# A nanobody against Rhodococcus polyketide cyclase

The target was polyketide cyclase from Rhodococcus: MLESMKLSNDIEIVAPADAVWDVIGRRFDKIGDWATAVPSSVALPGSTTADEAPVAGRVCQTGIRMVPNVTEAIVAYDDSTRSLTYEATQKPRFLSVARNHWTVTPVDERRSMVSYDAEVTTRGVLGLLAGWWMLITLRRAGRQVLADLTHYVEHGVPSPRKQAQLERAARRGRHPTIHR

The starting nanobody, numbered sequentially along its chain, was: QVQLQESGGGLVQPGGSLRLSCAASGFTFSDARMYWVRQAPEKGLEWVSTINPDSGKAYYKDSVKGRFTVSRDNAKNTLYLQMNSLKPEDAAQYYCAKNHGPSDTKFPKGDPYPYRGQGTQVTVSS

Backbone model:
Amino acid sequence: MLESMKLSNDIEIVAPADAVWDVIGRRFDKIGDWATAVPSSVALPGSTTADEAPVAGRVCQTGIRMVPNVTEAIVAYDDSTRSLTYEATQKPRFLSVARNHWTVTPVDERRSMVSYDAEVTTRGVLGLLAGWWMLITLRRAGRQVLADLTHYVEHGVPSPRKQAQLERAARRGRHPTIHR
Amino acid sequence: QVQLQESGGGLVQPGGSLRLSCAASGFTFSDARMYWVRQAPEKGLEWVSTINPDSGKAYYKDSVKGRFTVSRDNAKNTLYLQMNSLKPEDAAQYYCAKNHGPSDTKFPKGDPYPYRGQGTQVTVSS
């Protein structure tokens, strides 16, 4: 049994649309630099990209034990309209489809509206229960991602919580494993 | 197939009011973020207003804030733009628009509002 779930969110950011789009679209694979929900991210390897996208996609660490990483591929991308659609290609089995769309609309020369739309389709009875829980989690995570984006774009640095996360990761990387 | 039909344009004097309507079909209107955009002669498309599907929360270009009000009637699949205190710089062809969403895996290149109607002309003359 398949169940489709949709959510939409928007935020106004005090920054020009191209500055916001640089973060969301052009640096798609760098979400781990600013989003607390994504401790780290790397570009999806490969030379084939959709619609002249800068990368084929990304692999995101989640910090969630049941779903340690998610692979997301760009399926549509347009710099001139500041729009992209991407899809999870490696995801939990209870998900049959997980697609996201971002659009950045200039409000004026100094402010932008960021629109985020997601569609998630689940399968099976366990997928229905997990899907409902995931919708609650995604609404929460989506608001946090938009807040982290706003902070990053408006201040030029990650949020304090993200900075702390990055610093903890850097300290762990400085512990030589060969002494143990 | 997405269909959008604007109406309600016309000629008004500065300070006058108009109410634009947009009849929508071919998609689930209540799920869609909707836009008003406008185009003046020899200018590109200019964003005017957006209204969210969930909350009906609305956003406005600064130059129209306080003068224009976007609204929607999801039961009638209709989008509205109430334009008050019209100025000569508001004269344009006004379009009701829908953007891409997560179900769109192909974008027409260079078209920021690919789903829009024929538009309705607003003329402001002294």
């Amino acid at each position: 049994m398949l169940e489709s779930m949709k959510l939409s969110n928007d935020i106004e950011i005090v920054a020009p649309a191209d500055a916001v789009w640089d973060v969301i679209g052009r640096r798609f694979d760098k979400i781990g630099d600013w989003a607390t929900a994504v401790p780290s991210s790397v570009a999806l390897p490969g030379s084939t990209t959709a619609d002249e996208a800068p990368v084929a996609g990304r692999v995101c660490q989640t910090g969630i034990r049941m779903v340690p990483n998610v692979t997301e591929a760009i399926v549509a991308y347009d710099d001139s309209t500041r729009s992209l659609t991407y899809e999870a290609t490696q995801k939990p089995r209870f998900l049959s489809v997980a697609r996201n769309h971002w659009t950045v609309t200039p409000v004026d020369e100094r402010r932008s509206m960021v629109s985020y739309d997601a569609e998630v389709t689940t399968r099976g009875v366990l997928g229905l229960l997990a899907g409902w829980w995931m919708l609650i989690t995604l609404r929460r995570a989506g608001r946090q991602v938009l807040a982290d984006l706003t902070h990053y774009v408006e201040h030029g640095v990650p949020s304090p919580r993200k900075q702390a996360q990055l610093e903890r990761a850097a300290r762990r990387g400085r512990h030589p494993t060969i002494h143990r | 197939q997405v269909q959008l039909q604007e109406s309600g344009g016309g000629l008004v004097q500065p300070g006058g009011s108009l109410r634009l309507s947009c009849a929508a079909s071919g998609f689930t209107f209540s799920d869609a973020r909707m836009y008003w955009v406008r185009q003046a002669p020899e200018k590109g498309l200019e964003w005017v207003s957006t209204i969210n599907p969930d909350s009906g929360k609305a956003y406005y270009k600064d130059s129209v804030k306080g003068r224009f009000t976007v609204s929607r009637d999801n039961a009638k699949n209709t989008l509205y733009l109430q334009m008050n205190s019209l100025k000569p710089e508001d004269a344009a062809q006004y379009y009701c628009a829908k953007n891409h969403g997560p179900s769109d895996t192909k974008f027409p290149k260079g078209d920021p509002y690919p789903y829009r109607g024929q538009g309705t002309q607003v003329t402001v003359s002294s």

All structures and outcomes here were predicted rather than measured, and real binding may differ.

## The CDR loops and the target's strands

Round 1 introduced R33E in CDR1, and what the prediction showed was far looser binding. Binder R33 had formed salt bridges with target D10 and D117 and rested against S115. With glutamate, the nanobody could not be placed reliably, probably because a negative side chain now faced two carboxylates. The starting design remained the template, the best design so far, on which the next change was made.

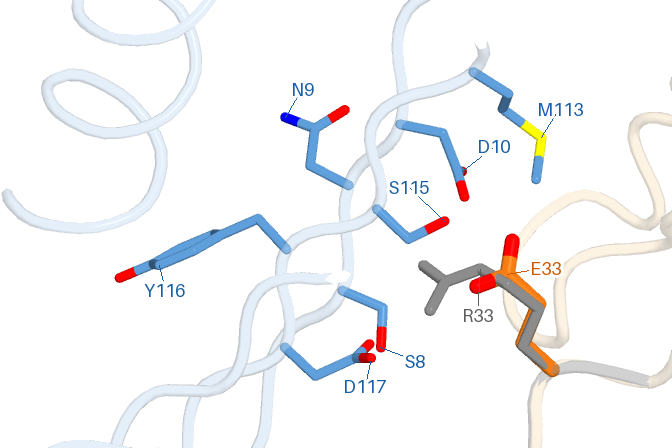
R33E is overlaid on the template's pose near target D10, S115 and D117, with the old side chain gray, the new one orange and target residues blue. Dashes in these pictures mark polar contacts in a single prediction; a bond that most other predictions lack is treated as absent in the text.

In round 2, Y113R in CDR3 seemed to diminish predicted affinity greatly. The binder's tyrosine had only grazed target T105, yet the arginine variant had no dependable binding position. So light a contact did not explain the loss, although the ring may have supported the loop's shape.

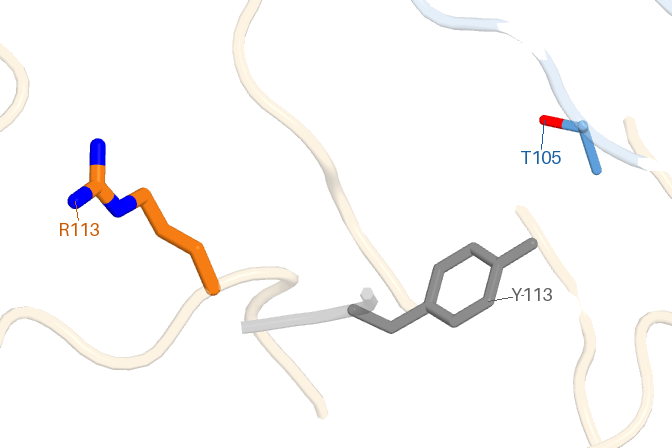
Y113R is overlaid on the template's pose beside target T105.

After R33L, Y35T and N52H in round 3, the computed affinity was much lower. In the template, R33 had paired with the target's aspartates, N52 had hydrogen-bonded to target D10, and Y35 had brushed target T105, M113 and S115. No convincing complex emerged. Losing the positive charge was a plausible cause, but the three changes could not be separated.

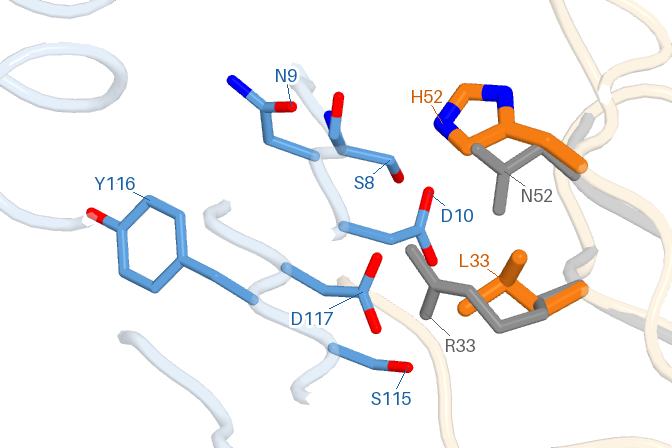
R33L and N52H are superimposed on the template's pose near target S8, D10 and D117.

Round 4 altered CDR3 by P102F, and the binder's modelled grip stayed about as it was. Proline had lain against target R99, H101, D117, A118 and E119. Phenylalanine kept those neighbours and added target N100, while contacts lost elsewhere included binder D104's backbone hydrogen bond to target T85. The site apparently had room for a larger ring without rewarding it, and the template kept proline.

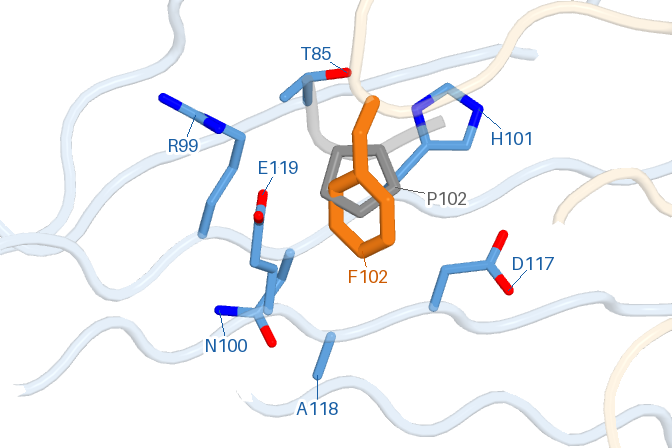
P102F is shown among target R99, N100, H101 and D117 to E119.

Versus the template, F107S in round 5 was predicted to bind far worse. This CDR3 phenylalanine had nestled among target A76, Y77, D78, S83, L84 and H101, and with serine no trustworthy placement was found. A small hydroxyl side chain presumably could not replace the ring's broad nonpolar surface.

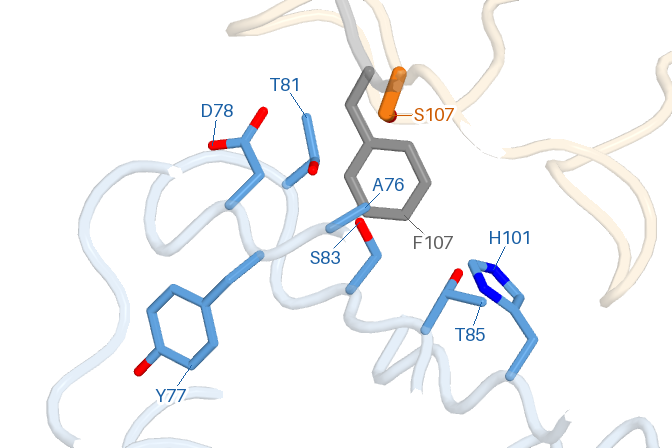
F107S is shown with target A76, Y77, D78, S83 and H101.

As for P53L in round 6, the binder was expected to hold the target much as the template did. The CDR2 proline had skimmed target S8, whereas leucine pressed against it. Framework contacts from binder W47 to target T105 and from binder T50 to target M113 disappeared, perhaps offsetting that gain. Proline stayed.

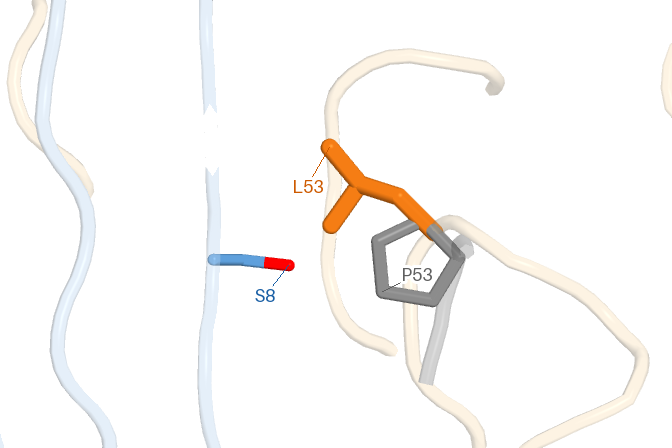
P53L is shown beside target S8.

Round 7 introduced N99D in CDR3, and predicted binding became far looser. Binder N99 had made only glancing contact with target S83 and T103, but the variant's position was uncertain. Aspartate has nearly the shape of asparagine, so charge was the likelier problem, perhaps through partial burial or the nearness of target D117.

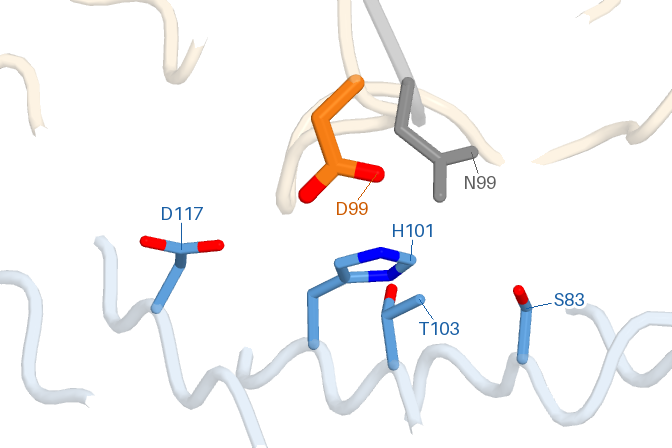
N99D is shown near target S83, T103 and D117.

In round 8, R33H, G101N and K106W together seemed to reduce computed affinity sharply, leaving no reliable complex. Binder G101 had lightly touched target T85 and H101, as binder K106 had target A76. Histidine, shorter than arginine and mostly neutral, was unlikely to preserve the salt bridges to target D10 and D117, though either CDR3 change could also have contributed.

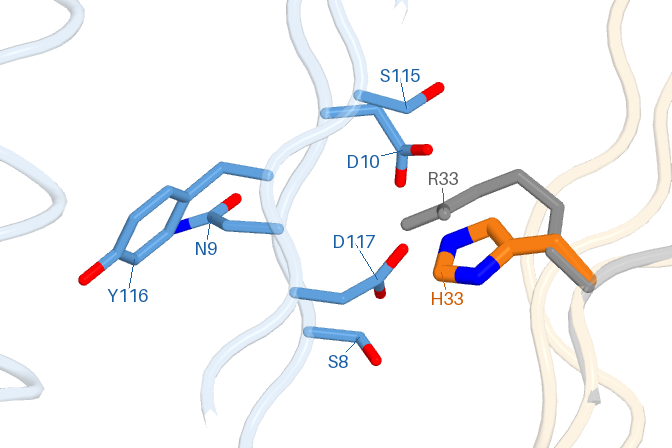
R33H is overlaid on the template's pose near target D10, S115 and D117.

After H100F in round 9, the predicted affinity was higher. The CDR3 histidine had leaned on target H101 and made a backbone hydrogen bond to it, and phenylalanine kept only that bond. The new contacts lay elsewhere: binder R33 settled against target D10, binder N52 bonded to the backbone of target S8, and binder P53 met the same serine. The less polar ring may have adjusted how the loops sat. This variant became the template.

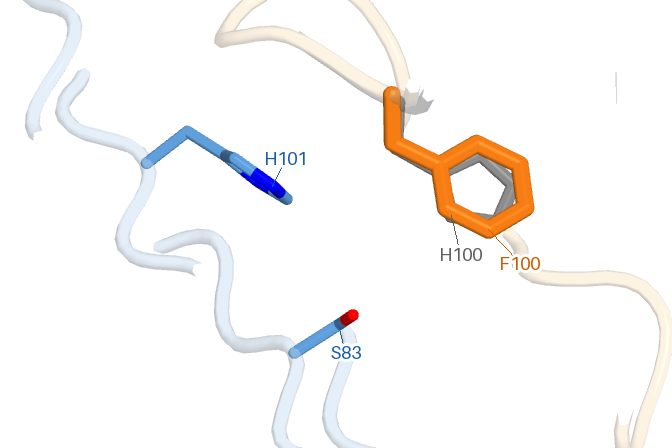
H100F is shown with target S83 and H101.

## CDR2 beside target D10, CDR3 beside target H101

Round 10 altered the binder by Y59P, G101D and Y113R, and its modelled grip loosened greatly, with no dependable placement. Binder Y59 had covered target D10 and M113 and bonded to the D10 backbone, while binder G101 and Y113 had made marginal contacts. Proline may have distorted CDR2, but Y113R had already been very damaging alone in round 2.

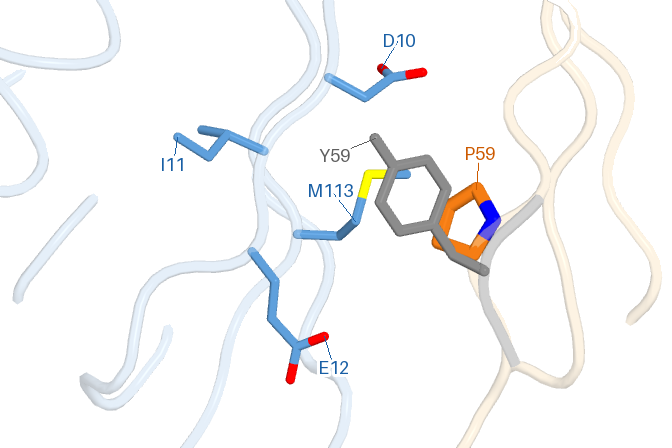
Y59P is shown near target D10, I11, E12 and M113.

Compared with the template, N52S in round 11 was predicted to bind about equally well. Asparagine had contacted target S8 and D10, hydrogen-bonding to the backbone of the first and to the second. Serine scarcely reached D10, while binder T50 and F100 gained contacts with target M113 and H101, respectively. The asparagine's bonds therefore looked dispensable, although the template retained it.

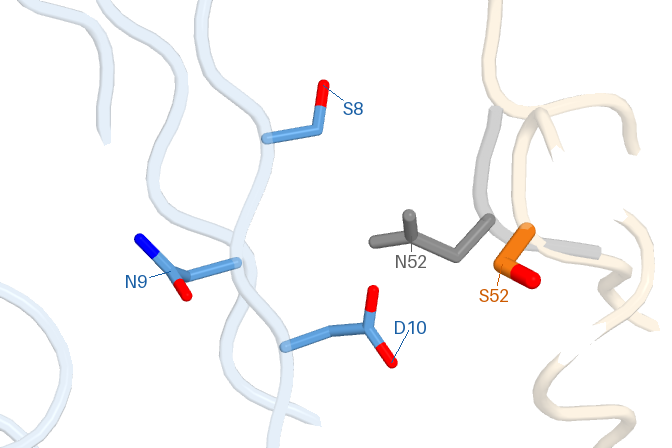
N52S is shown beside target S8, N9 and D10.

With N52L in round 12, expected binding was again much like the template's. Leucine gave up the side-chain hydrogen bonds but lay along target S8, N9 and D10. Close packing could apparently substitute for polar contacts here. The change was not carried forward.

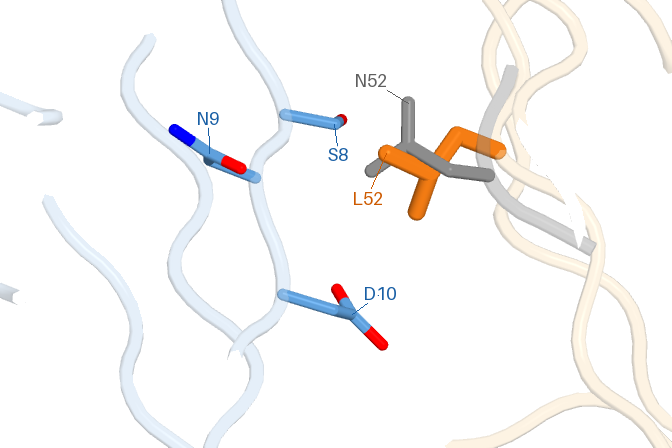
N52L is shown along target S8 to D10.

Round 13 introduced N99Q, F100S and S103Y, and the prediction showed far looser binding. Binder Q99 turned a faint contact with target T103 into a hydrogen bond, and S100 kept the backbone bond to target H101. Binder Y103 spread over target V97, R99 and E119, where serine had only brushed E119. However, binder D104 lost its backbone bond to target T85, and binder T105 left target V75. CDR3 may have shifted unfavourably, though no single change could be blamed.

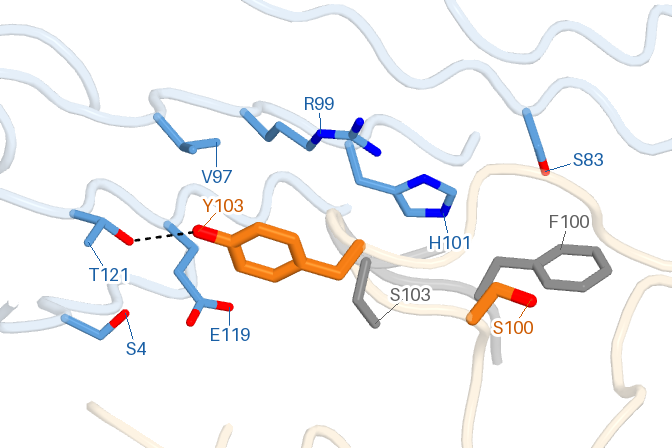
S103Y and F100S are shown with target V97, R99, H101 and E119.

In round 14, N52H alone seemed to diminish computed affinity. Histidine still contacted target S8 and D10 and bonded to the S8 backbone, but lost the hydrogen bond to D10. Serine and leucine had lost that bond harmlessly, so the rigid ring more plausibly disturbed its neighbours. Consistent with this, binder D54 and Y59 both lost their bonds to the target's backbone.

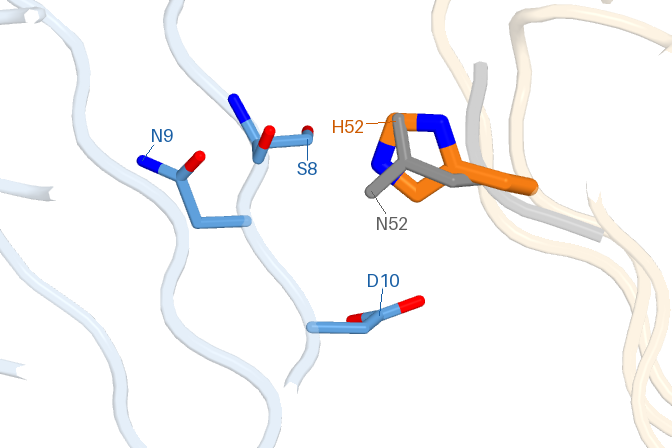
N52H is shown next to target S8, N9 and D10.

After F100W, G101Y and S103Y in round 15, the modelled affinity was much lower. Binder W100 rested on target H101 without the former backbone bond. In place of slight contacts, binder Y101 hydrogen-bonded to target K6 and binder Y103 met target R99. Meanwhile, binder P102 withdrew from target D117 and A118, and binder D104 lost its bond to target T85. Three enlarged side chains probably crowded the loop out of its seat.

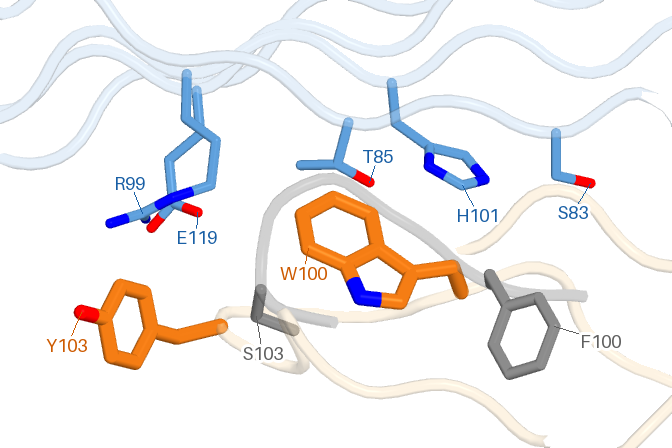
F100W and S103Y are shown near target T85, R99, H101 and E119.

Round 16 altered CDR3 by T105D, and the predicted grip remained about the same. Threonine's contact with target V75 gave way to a salt bridge with target R99, and binder D104 again lost its bond to target T85. The new charge pair may only have repaid those losses and the cost of shedding water. The template kept threonine.

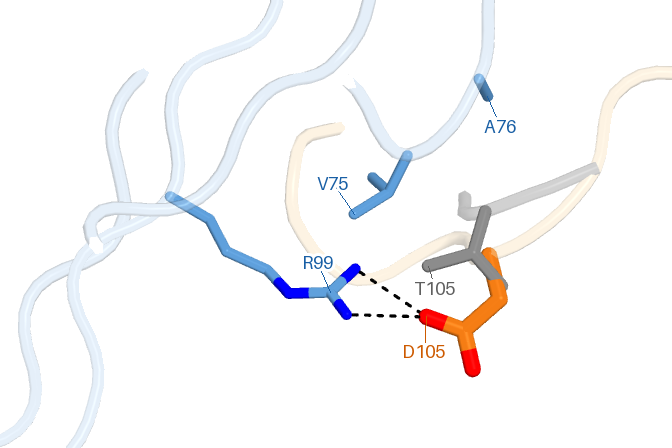
T105D is shown with target V75, A76 and R99.

## CDR2 along the target's K6 to E12 strand

Versus the template, Y59W in round 17 was predicted to bind better. Tryptophan kept tyrosine's contacts with target D10 and M113 but not its hydrogen bond to the D10 backbone, and binder D54 gained a contact with target L7. The broader ring may have covered this patch better, although the contacts did not settle the cause. W59 joined F100 in the template.

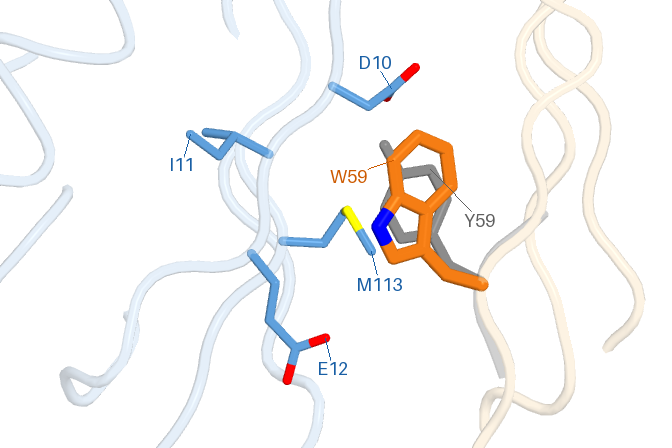
Y59W is shown against target D10, I11, E12 and M113.

As for D54Q, W59Y and N99G in round 18, the binder was expected to hold the target more tightly. Binder Q54 gave up aspartate's salt bridge with target R139, kept its contacts with L7 and S8, and bonded to the backbone of K6 as well as S8. The restored Y59 hydrogen-bonded to target D10 and reached I11 and E12, beyond tryptophan's D10 and M113. Binder G99 made no lasting contact where asparagine had grazed target T103, and binder F100 lost its backbone bond to target H101. Fuller engagement of the strand was a plausible explanation, but no change was isolated. All three were kept.

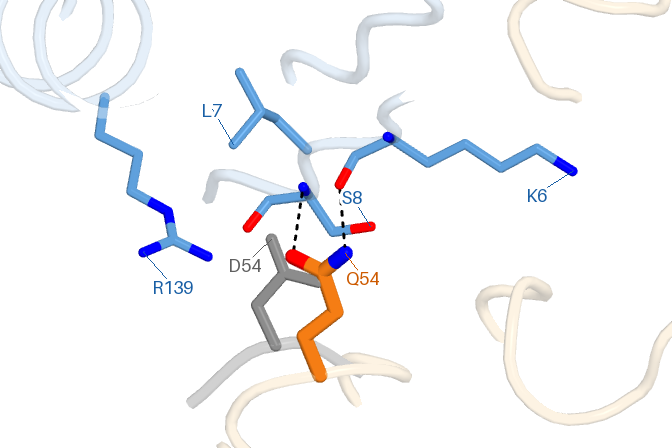
D54Q is shown with target K6, L7, S8 and R139.

## The whole interface

The best design came from round 18 and was predicted to bind far better than the start, in a confidently modelled complex. It differed from the start by D54Q, N99G and H100F: QVQLQESGGGLVQPGGSLRLSCAASGFTFSDARMYWVRQAPEKGLEWVSTINPQSGKAYYKDSVKGRFTVSRDNAKNTLYLQMNSLKPEDAAQYYCAKGFGPSDTKFPKGDPYPYRGQGTQVTVSS

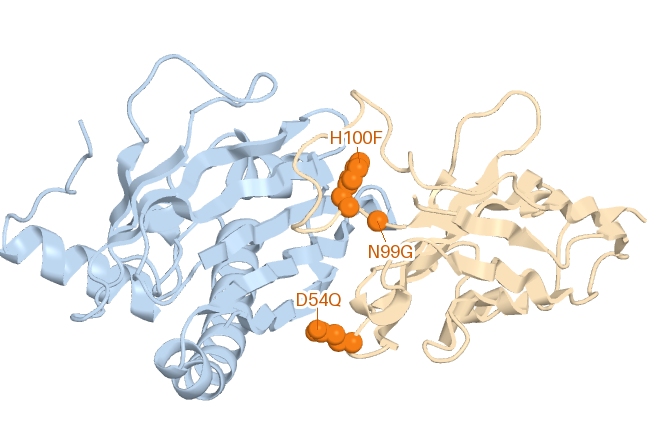
The final complex is shown with the target pale blue, the binder pale orange and the side chains that differ from the start as orange spheres.

The predictions favored two anchors on the binder: a positive arginine at position 33, facing target D10 and D117, and a large nonpolar ring at 107, over the patch around target Y77 and L84. They preferred phenylalanine to histidine at binder position 100. An aromatic residue suited 59, with tryptophan ahead as a single change and tyrosine serving in the best design alongside Q54 and G99. That glutamine offered neutral hydrogen bonds to the backbone of the target's strand.

Other binder positions were more forgiving in the predictions: 52 accepted serine or leucine, 53 leucine, 102 phenylalanine and 105 aspartate, all without a clear gain. The predictions favored avoiding negative charge at 33 and 99, histidine at 52, serine at 107, arginine at 113, and several bulky additions at once across 100 to 103.